Engineer: The target is a DinB-like domain-containing protein from an Acidobacteriota bacterium: MDVVTIAMQLQPLRARSPVAPAWELWRLLDELDSLLTEVASDVYCARFATEVSGSIGEHVRHCLDHVSALLAADSSTTLSYDRRQRGTTVETDPAEAVRQILRLKRGIEAWSTRSLDETIRVASMISPSGAAVTGWSTLARELAFVVSHTIHHQAIIGVLLAIHGHAVPDRFGHSPSTPRRN

The starting design is a 65-residue minibinder: MSKYIDKKEAKNLLEVYIEDIKDLLEYAENNGGLSDLQSRHLDRSIKRAIKLAKLYNEYKEEEAQ

Backbone model:
């Protein structure tokens, strides 16, 4: 394996570009990426029936579904966060979750030309009968929602890790803009 | 009982990061480099791959003993 050689080749490639508009979401995904290299699969899948429902894997899948829906949105589609699939490989296989995270990071990286003022149509379920309300929003508003949603689920994942006695990474589930002294 | 990822998990994750690194380097060659965010992506994947490679090799050494 020649990974060290690859690392040595990167120093000349530092780019001086503006931070991509979705930088905060990218950072949240990168924190999750890091976590998944440390959490054993049985901890990832464990269900807690006390104060915090669901497994870490279920919360990860939920977050990734929201990010995926946001990245697929454009003027020709209706964005919906209410569609969910249960029992996916993401919920039970950390390597598949990482594969999906890396694809989503690439999707955010490709947003360098999108305007955050871009309007998009959003649907929400408002009743048990399945009725939906649609309306117009902006990419900026939906990005802010998905960032907040991801932060909240990362906080829940942190609690699940703590219950299992697992170390919680520093700044996990925190806004990237919150300063911290060394 | 251990909460650490096992040898199989380490290998599966390592393979994911190696493929990701390869794809990013191909992109850089074909497009004259990487943006700032793409460079951060690559740096993170390399660090994770090195960590996983060390862990995988530790498991292999334990089995050989």
């Amino acid at each position: 394996m020649d990974v060290v050689t690859i690392a040595m080749q990167l120093q000349p490639l530092r780019a001086r570009s503006p931070v991509a508009p979705a930088w905060e979401l990218w950072r949240l995904l990168d924190e999750l990426d890091s976590l998944l290299t440390e959490v054993a699969s049985d901890v990832y899948c464990a269900r807690f029936a006390t104060e915090v429902s669901g497994s870490i894997g279920e919360h990860v899948r939920h977050c990734l579904d929201h990010v995926s829906a946001l990245l697929a949105a454009d003027s020709s589609t209706t964005l919906s966060y209410d569609r969910r699939q249960r029992g996916t490989t993401v919920e039970t296989d950390p390597a598949e979750a990482v594969r999906q995270i890396l694809r989503l990071k690439r999707g955010i990286e490709a947003w360098s030309t999108r305007s955050l003022d871009e309007t998009i149509r959003v649907a929400s379920m408002i009743s048990p009968s399945g009725a939906a309300v649609t309306g117009w929003s902006t990419l900026a508003r939906e990005l802010a929602f998905v960032v907040s949603h991801t932060i909240h689920h990362q906080a829940i994942i942190g609690v699940l890790l703590a219950i299992h006695g697992h170390a919680v990474p520093d700044r996990f589930g925190h806004s990237p803009s919150t300063p911290r002294r060394n | 009982m251990s909460k650490y990822i096992d040898k199989k998990e380490a290998k599966n994750l390592l393979e994911v990061y190696i493929e990701d690194i390869k794809d990013l380097l191909e992109y850089a060659e074909n497009n004259g480099g990487l943006s700032d965010l793409q460079s951060r992506h690559l740096d993170r994947s390399i660090k994770r791959a090195i960590k996983l490679a060390k862990l995988y090799n530790e498991y292999k050494e334990e089995e050989a003993q």

Where does it sit?

Analyst: Two binder helices lie across a mostly helical site, running from target Trp23 to Ser41 and from Pro94 to Glu109. All structures and effects on binding here come from computation, not experiment. Each round mutates the baseline, the leading design at that point.

Engineer: Round one is p.Asp36Lys with p.Leu52Glu. Binder Asp36 grazes target Ala15 and Ser17, and Leu52 grazes target Thr37.

Analyst: The modelled interface deteriorates sharply, with no reliable placement for the binder. Such faint contacts don't explain it. The starting design remains the baseline.

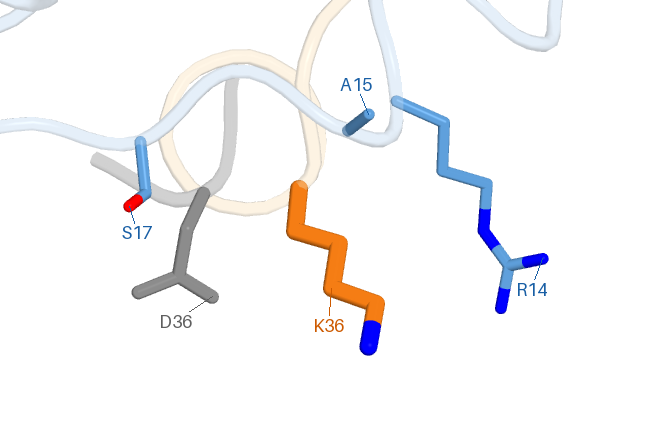
The p.Asp36Lys site near target Arg14, Ala15 and Ser17, with the old side chain gray, the new orange and target residues blue. These views use one predicted model apiece and draw its polar contacts as dashes; only those that persist from model to model count as bonds in the text.

Engineer: What about p.Leu14Tyr with p.His41Tyr? Binder Leu14 has no lasting contact, while His41 meets target Leu102 and Lys105 and hydrogen-bonds to Glu109.

Analyst: The modelled interface deteriorates, so both are dropped. Tyr14 stays unengaged, and Tyr41 lies against target Trp26, Lys105 and Arg106 without the Glu109 bond. Histidine's smaller polar ring may fit better.

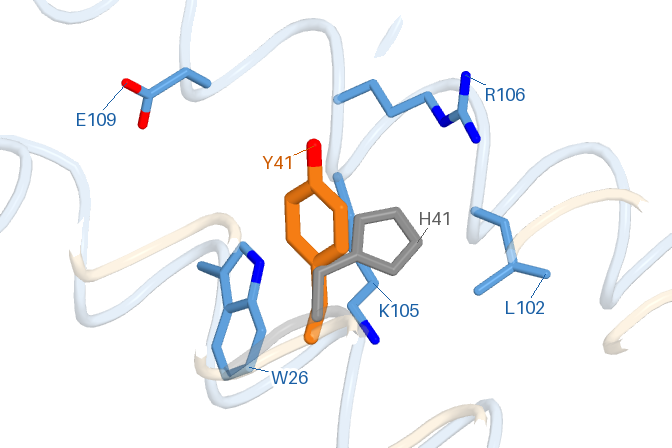
The p.His41Tyr mutation among target Trp26, Leu102, Lys105, Arg106 and Glu109.

Engineer: Next are p.Ser2Ile and p.Arg40Ile. Binder Ser2 is unengaged, and Arg40 rests on target Trp23 and Trp26.

Analyst: The modelled interface improves greatly, making this the baseline. Ile40 contacts target Trp26, and Ile2 brushes Gly165. The binder moves, its Asp36 gaining a salt bridge to target Arg16 and its Lys3 losing a backbone bond to Ala40. A compact, uncharged side chain plausibly suits the tryptophan, though neither mutation is isolated.

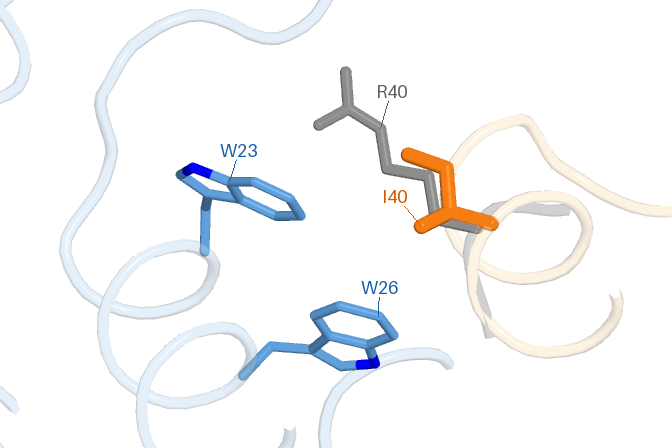
The p.Arg40Ile mutation beside target Trp23 and Trp26.

Engineer: And p.Val16Leu with p.Tyr17Asp? Binder Val16 touches target Ala95, Val98 and Arg99. Tyr17 hydrogen-bonds to target Asp33 and covers Thr37, Val98 and Leu102.

Analyst: There is a large deterioration in the modelled interface, and the baseline holds. The binder sits differently, with neither new residue engaged. Aspartate probably fails to cover the hydrophobic patch and may repel target Asp33.

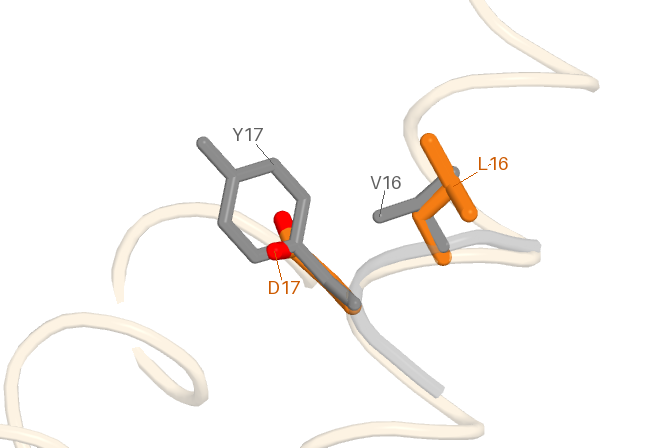
The p.Tyr17Asp and p.Val16Leu mutations, with the old binder laid onto the new pose and no target residue close enough to draw.

Engineer: Take p.Leu13Arg with p.His41Gln. Binder Leu13 lies against target Thr37, Ala95 and Val98. His41 now touches target Trp26, Leu102, Lys105 and Arg106, still bonding to Glu109.

Analyst: The modelled interface deteriorates badly, so neither is kept. The binder adopts another position, where both lose contact. Charge on a nonpolar patch or removal of the histidine ring could be responsible.

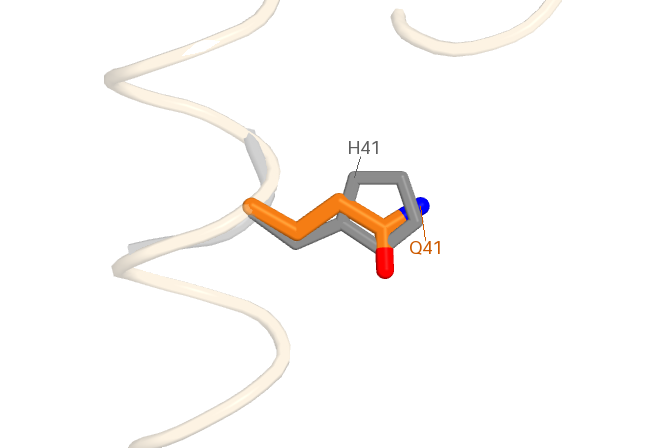
The p.His41Gln mutation, with the old binder overlaid on the new pose and no target residue in range.

Engineer: How about p.Val16Ala with p.Ile40Leu? Binder Val16 spans target Ala95, Val98 and Arg99, and Ile40 meets Trp26.

Analyst: Both are discarded, as the modelled interface deteriorates. Binder Ala16 retains only target Arg99, while Leu40 reaches Pro18, Trp23 and Trp26. That wider reach may not repay the lost hydrophobic cover at 16.

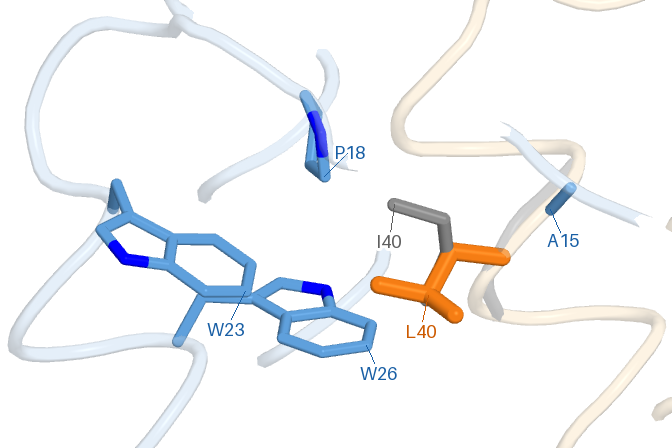
The p.Ile40Leu mutation near target Ala15, Pro18, Trp23 and Trp26, with the old binder overlaid on the new pose.

Engineer: Now p.Glu9His with p.His41Tyr. Binder Glu9 hydrogen-bonds to target Ser41, and His41 to target Glu109.

Analyst: The modelled interface deteriorates steeply, leaving the baseline in place. The binder slides, with His9 bonding to the backbone of target Leu36 and Val39, and Tyr41 to Trp26. These new bonds apparently cannot replace the old ones.

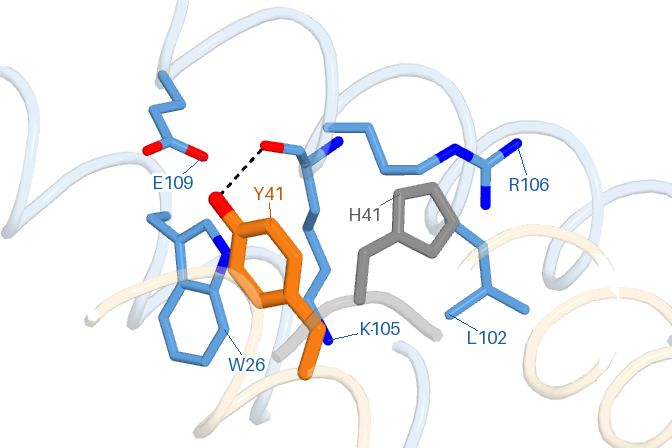
The p.His41Tyr mutation with target Trp26, Leu102, Lys105, Arg106 and Glu109.

Engineer: What of p.Tyr17Leu with p.Asp20Ile? Binder Tyr17 links target Asp33 to the Val98 patch, and Asp20 touches Leu102 and forms a salt bridge with Arg106.

Analyst: A severe deterioration of the modelled interface rules them out. The binder lies elsewhere, with both positions disengaged. Purely hydrophobic replacements cannot supply the hydrogen bond or the salt bridge, which likely matters.

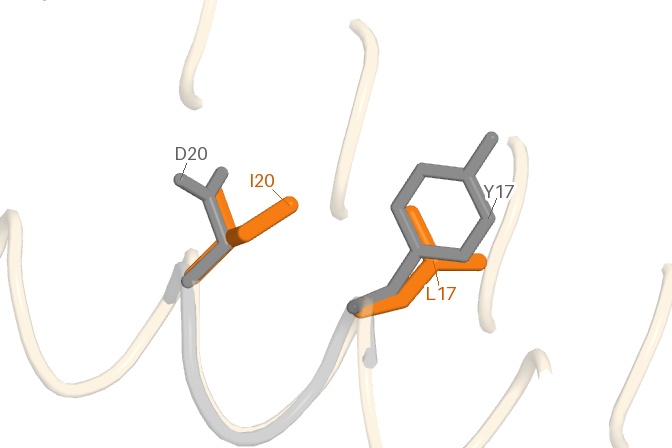
The p.Tyr17Leu and p.Asp20Ile mutations, with the old binder overlaid on the new pose and no target residue nearby.

Engineer: Consider p.Leu13Tyr with p.Arg48Trp. Binder Leu13 sits against target Thr37, Ala95 and Val98, and Arg48 forms salt bridges with Asp30 and Asp33.

Analyst: The modelled interface deteriorates drastically, and the baseline stays. No dependable arrangement emerges, so crowding by the rings and lost charge pairing are only possible explanations.

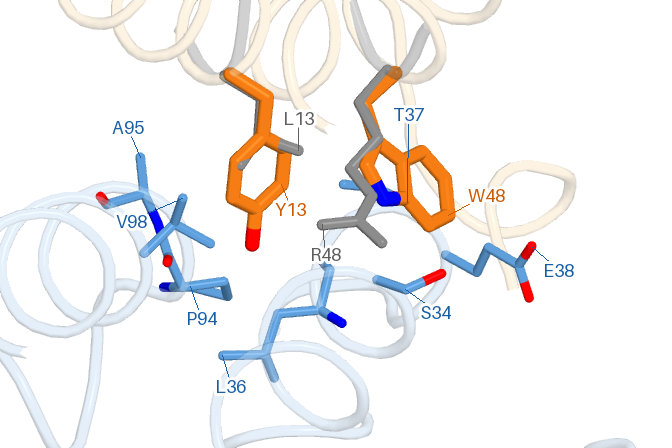
The p.Leu13Tyr and p.Arg48Trp variant laid onto the earlier pose, near target Ser34, Thr37, Ala95 and Val98.

Engineer: Then p.Ile2Val with p.Leu37Val? Binder Ile2 skims target Gly165, and Leu37 contacts target Trp23, Trp26 and Glu109.

Analyst: Here the modelled interface deteriorates, and neither carries forward. Val37 keeps those partners and adds target Pro18, but Val2 is unengaged and binder His41 loses target Leu102. The shorter side chains may fit less snugly.

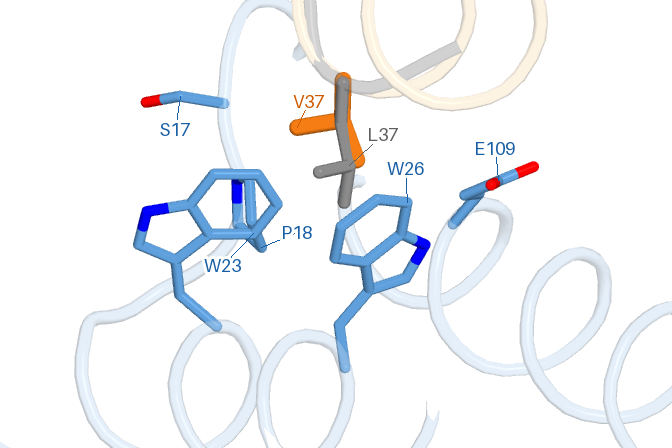
The p.Leu37Val mutation among target Ser17, Pro18, Trp23, Trp26 and Glu109.

Engineer: Next come p.Ile5Tyr and p.Ile40Thr. Binder Ile5 rests on target Thr37, Glu38 and Val39, and Ile40 on Trp26.

Analyst: The modelled interface is essentially unchanged, as is the baseline. Tyr5 bonds to the backbone of target Thr37, and Thr40 still meets Trp26. Threonine branches like isoleucine, which may preserve the fit, although the mutations could offset each other.

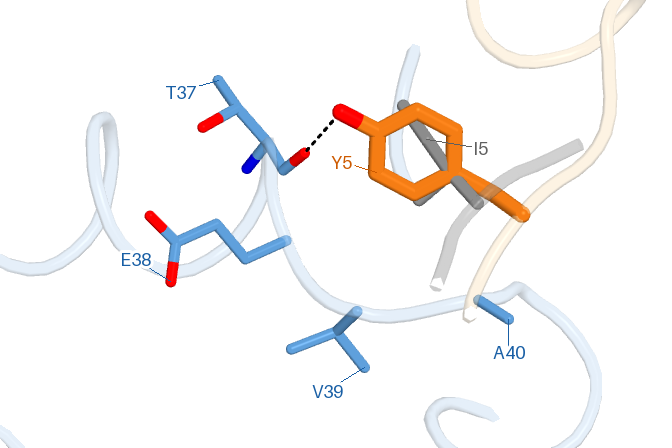
The p.Ile5Tyr mutation by target Thr37, Glu38, Val39 and Ala40, with the old binder overlaid on the new pose.

Engineer: And p.Tyr17Asp with p.Leu24Gln? Binder Tyr17 bonds to target Asp33 and covers Val98 and Leu102, while Leu24 just reaches Arg106.

Analyst: The modelled interface deteriorates heavily, so both are set aside. The binder relocates, and neither residue holds a contact. Every replacement of Tyr17 accompanies such a move, suggesting an anchor, though it never changes alone.

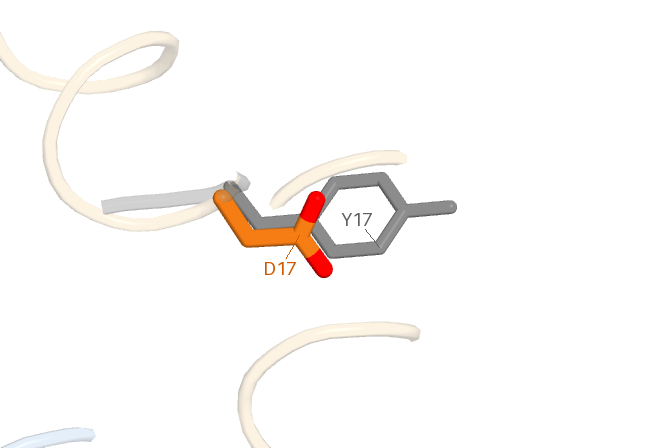
The p.Tyr17Asp mutation, with the old binder overlaid on the new pose and no target residue within reach.

Engineer: What about p.Ile40Leu with p.Arg48Gln? Binder Ile40 touches target Trp26, and Arg48 pairs with Asp30 and Asp33.

Analyst: The baseline stands, because the modelled interface deteriorates. Leu40 adds target Trp23, and Gln48 trades the salt bridges for a hydrogen bond to Ser34. The acidic patch probably prefers a positive partner, but leucine may share the cost.

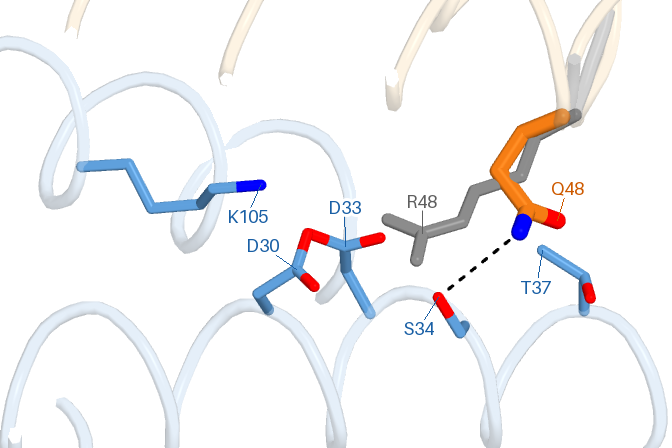
The p.Arg48Gln mutation near target Asp30, Asp33, Ser34, Thr37 and Lys105.

Engineer: Now p.Lys3Arg with p.Val16Ala. Binder Lys3 touches target Ala40 and pairs with Asp42, and Val16 meets Ala95, Val98 and Arg99.

Analyst: The modelled interface deteriorates substantially, and both are dropped. Arg3 has no lasting partner, and Ala16 again keeps only target Arg99. Lost hydrophobic cover and the missing salt bridge could each contribute.

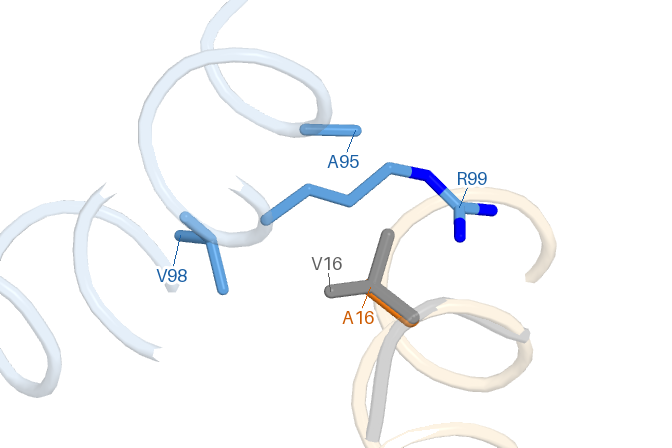
The p.Val16Ala mutation beside target Ala95, Val98 and Arg99, with the old binder overlaid on the new pose.

Engineer: And p.Lys3Arg with p.Lys51Met? Binder Lys3 pairs with target Asp42, and Lys51 with target Glu38.

Analyst: The modelled interface holds about level, so the baseline remains. Arg3 is unengaged and Met51 only grazes target Thr37. Both salt bridges seem dispensable, which points toward p.Val16Ala in the previous round.

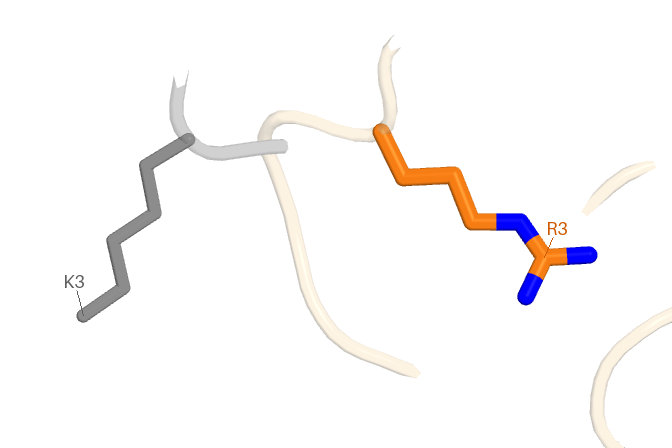
The p.Lys3Arg mutation, with the old binder overlaid on the new pose and no target residue close by.

Engineer: Take p.Glu9Gln with p.Ser45Asp. Binder Glu9 hydrogen-bonds to target Ser41, and Ser45 brushes Leu102.

Analyst: The modelled interface improves, giving a new baseline. The binder adjusts its position, and Gln9 keeps target Ser41 while touching Ala40 and bonding to the Val39 backbone. Its amide can donate hydrogen bonds, a plausible advantage over glutamate. Asp45 sits near the like-charged target Asp33, so its role is unclear. Binder Asp23 gains a salt bridge to target Arg106, while Asp36 loses its bridge to Arg16.

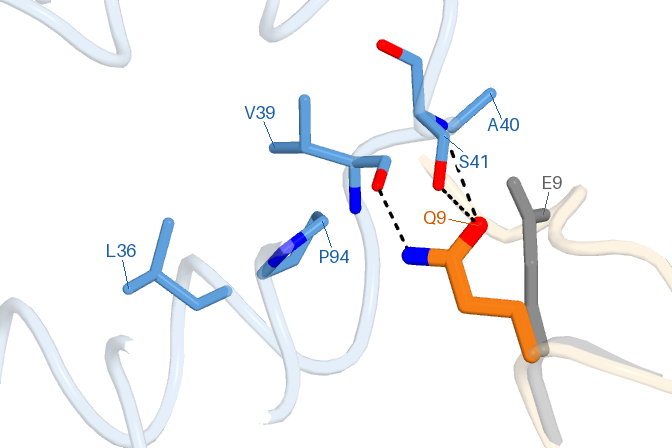
The p.Glu9Gln mutation among target Leu36, Val39, Ala40, Ser41 and Pro94.

Engineer: How about p.Ile5Thr with p.Gln38Glu? Binder Ile5 contacts target Thr37, Glu38 and Val39, and Gln38 meets Glu109.

Analyst: The modelled interface hardly changes, and neither is adopted. Thr5 makes only light contact, Glu38 on the binder brings like charge near target Glu109, and the salt bridges to target Arg106 disappear. The contacts don't explain why this costs so little.

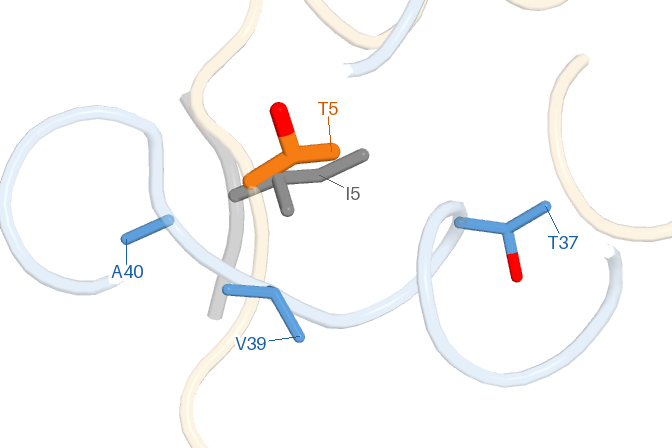
The p.Ile5Thr mutation near target Thr37, Val39 and Ala40, with the old binder overlaid on the new pose.

Engineer: Which design leads overall?

Analyst: The one carrying p.Ser2Ile, p.Glu9Gln, p.Arg40Ile and p.Ser45Asp. Its modelled interface is confidently predicted and greatly improves on the start: MIKYIDKKQAKNLLEVYIEDIKDLLEYAENNGGLSDLQSIHLDRDIKRAIKLAKLYNEYKEEEAQ

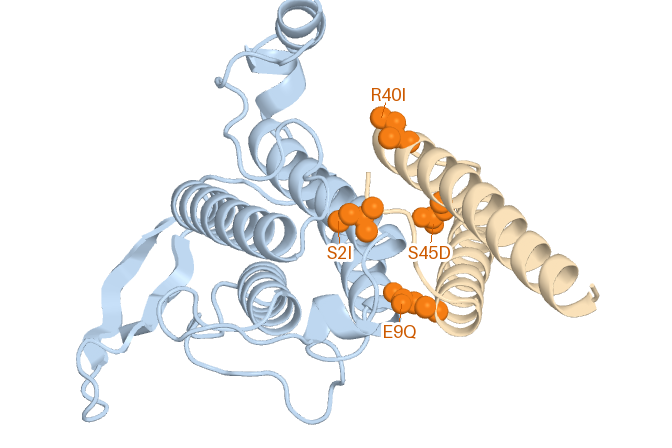
The final complex, with the target pale blue, the binder pale orange and side chains differing from the start as orange spheres.

Engineer: What does this target want from a binder?

Analyst: The predictions favor binder Leu13 and Val16 as hydrophobic cover around target Ala95 and Val98, with Tyr17 joining that patch to Asp33. They favor Leu37 and a compact, branched residue at 40 against target Trp26, His41 bonding to Glu109, Arg48 facing Asp30 and Asp33, and Gln9 reaching the loop at Val39 to Ser41. Binder Asp20 complements target Arg106, though that bridge may be expendable, and positions 3, 5, 38 and 51 look tolerant.

Since mutations come in pairs, these assignments are inferences. They argue against replacing binder Tyr17 or His41, putting charge or a large ring at 13, shrinking 16, or removing the positive charge at 48.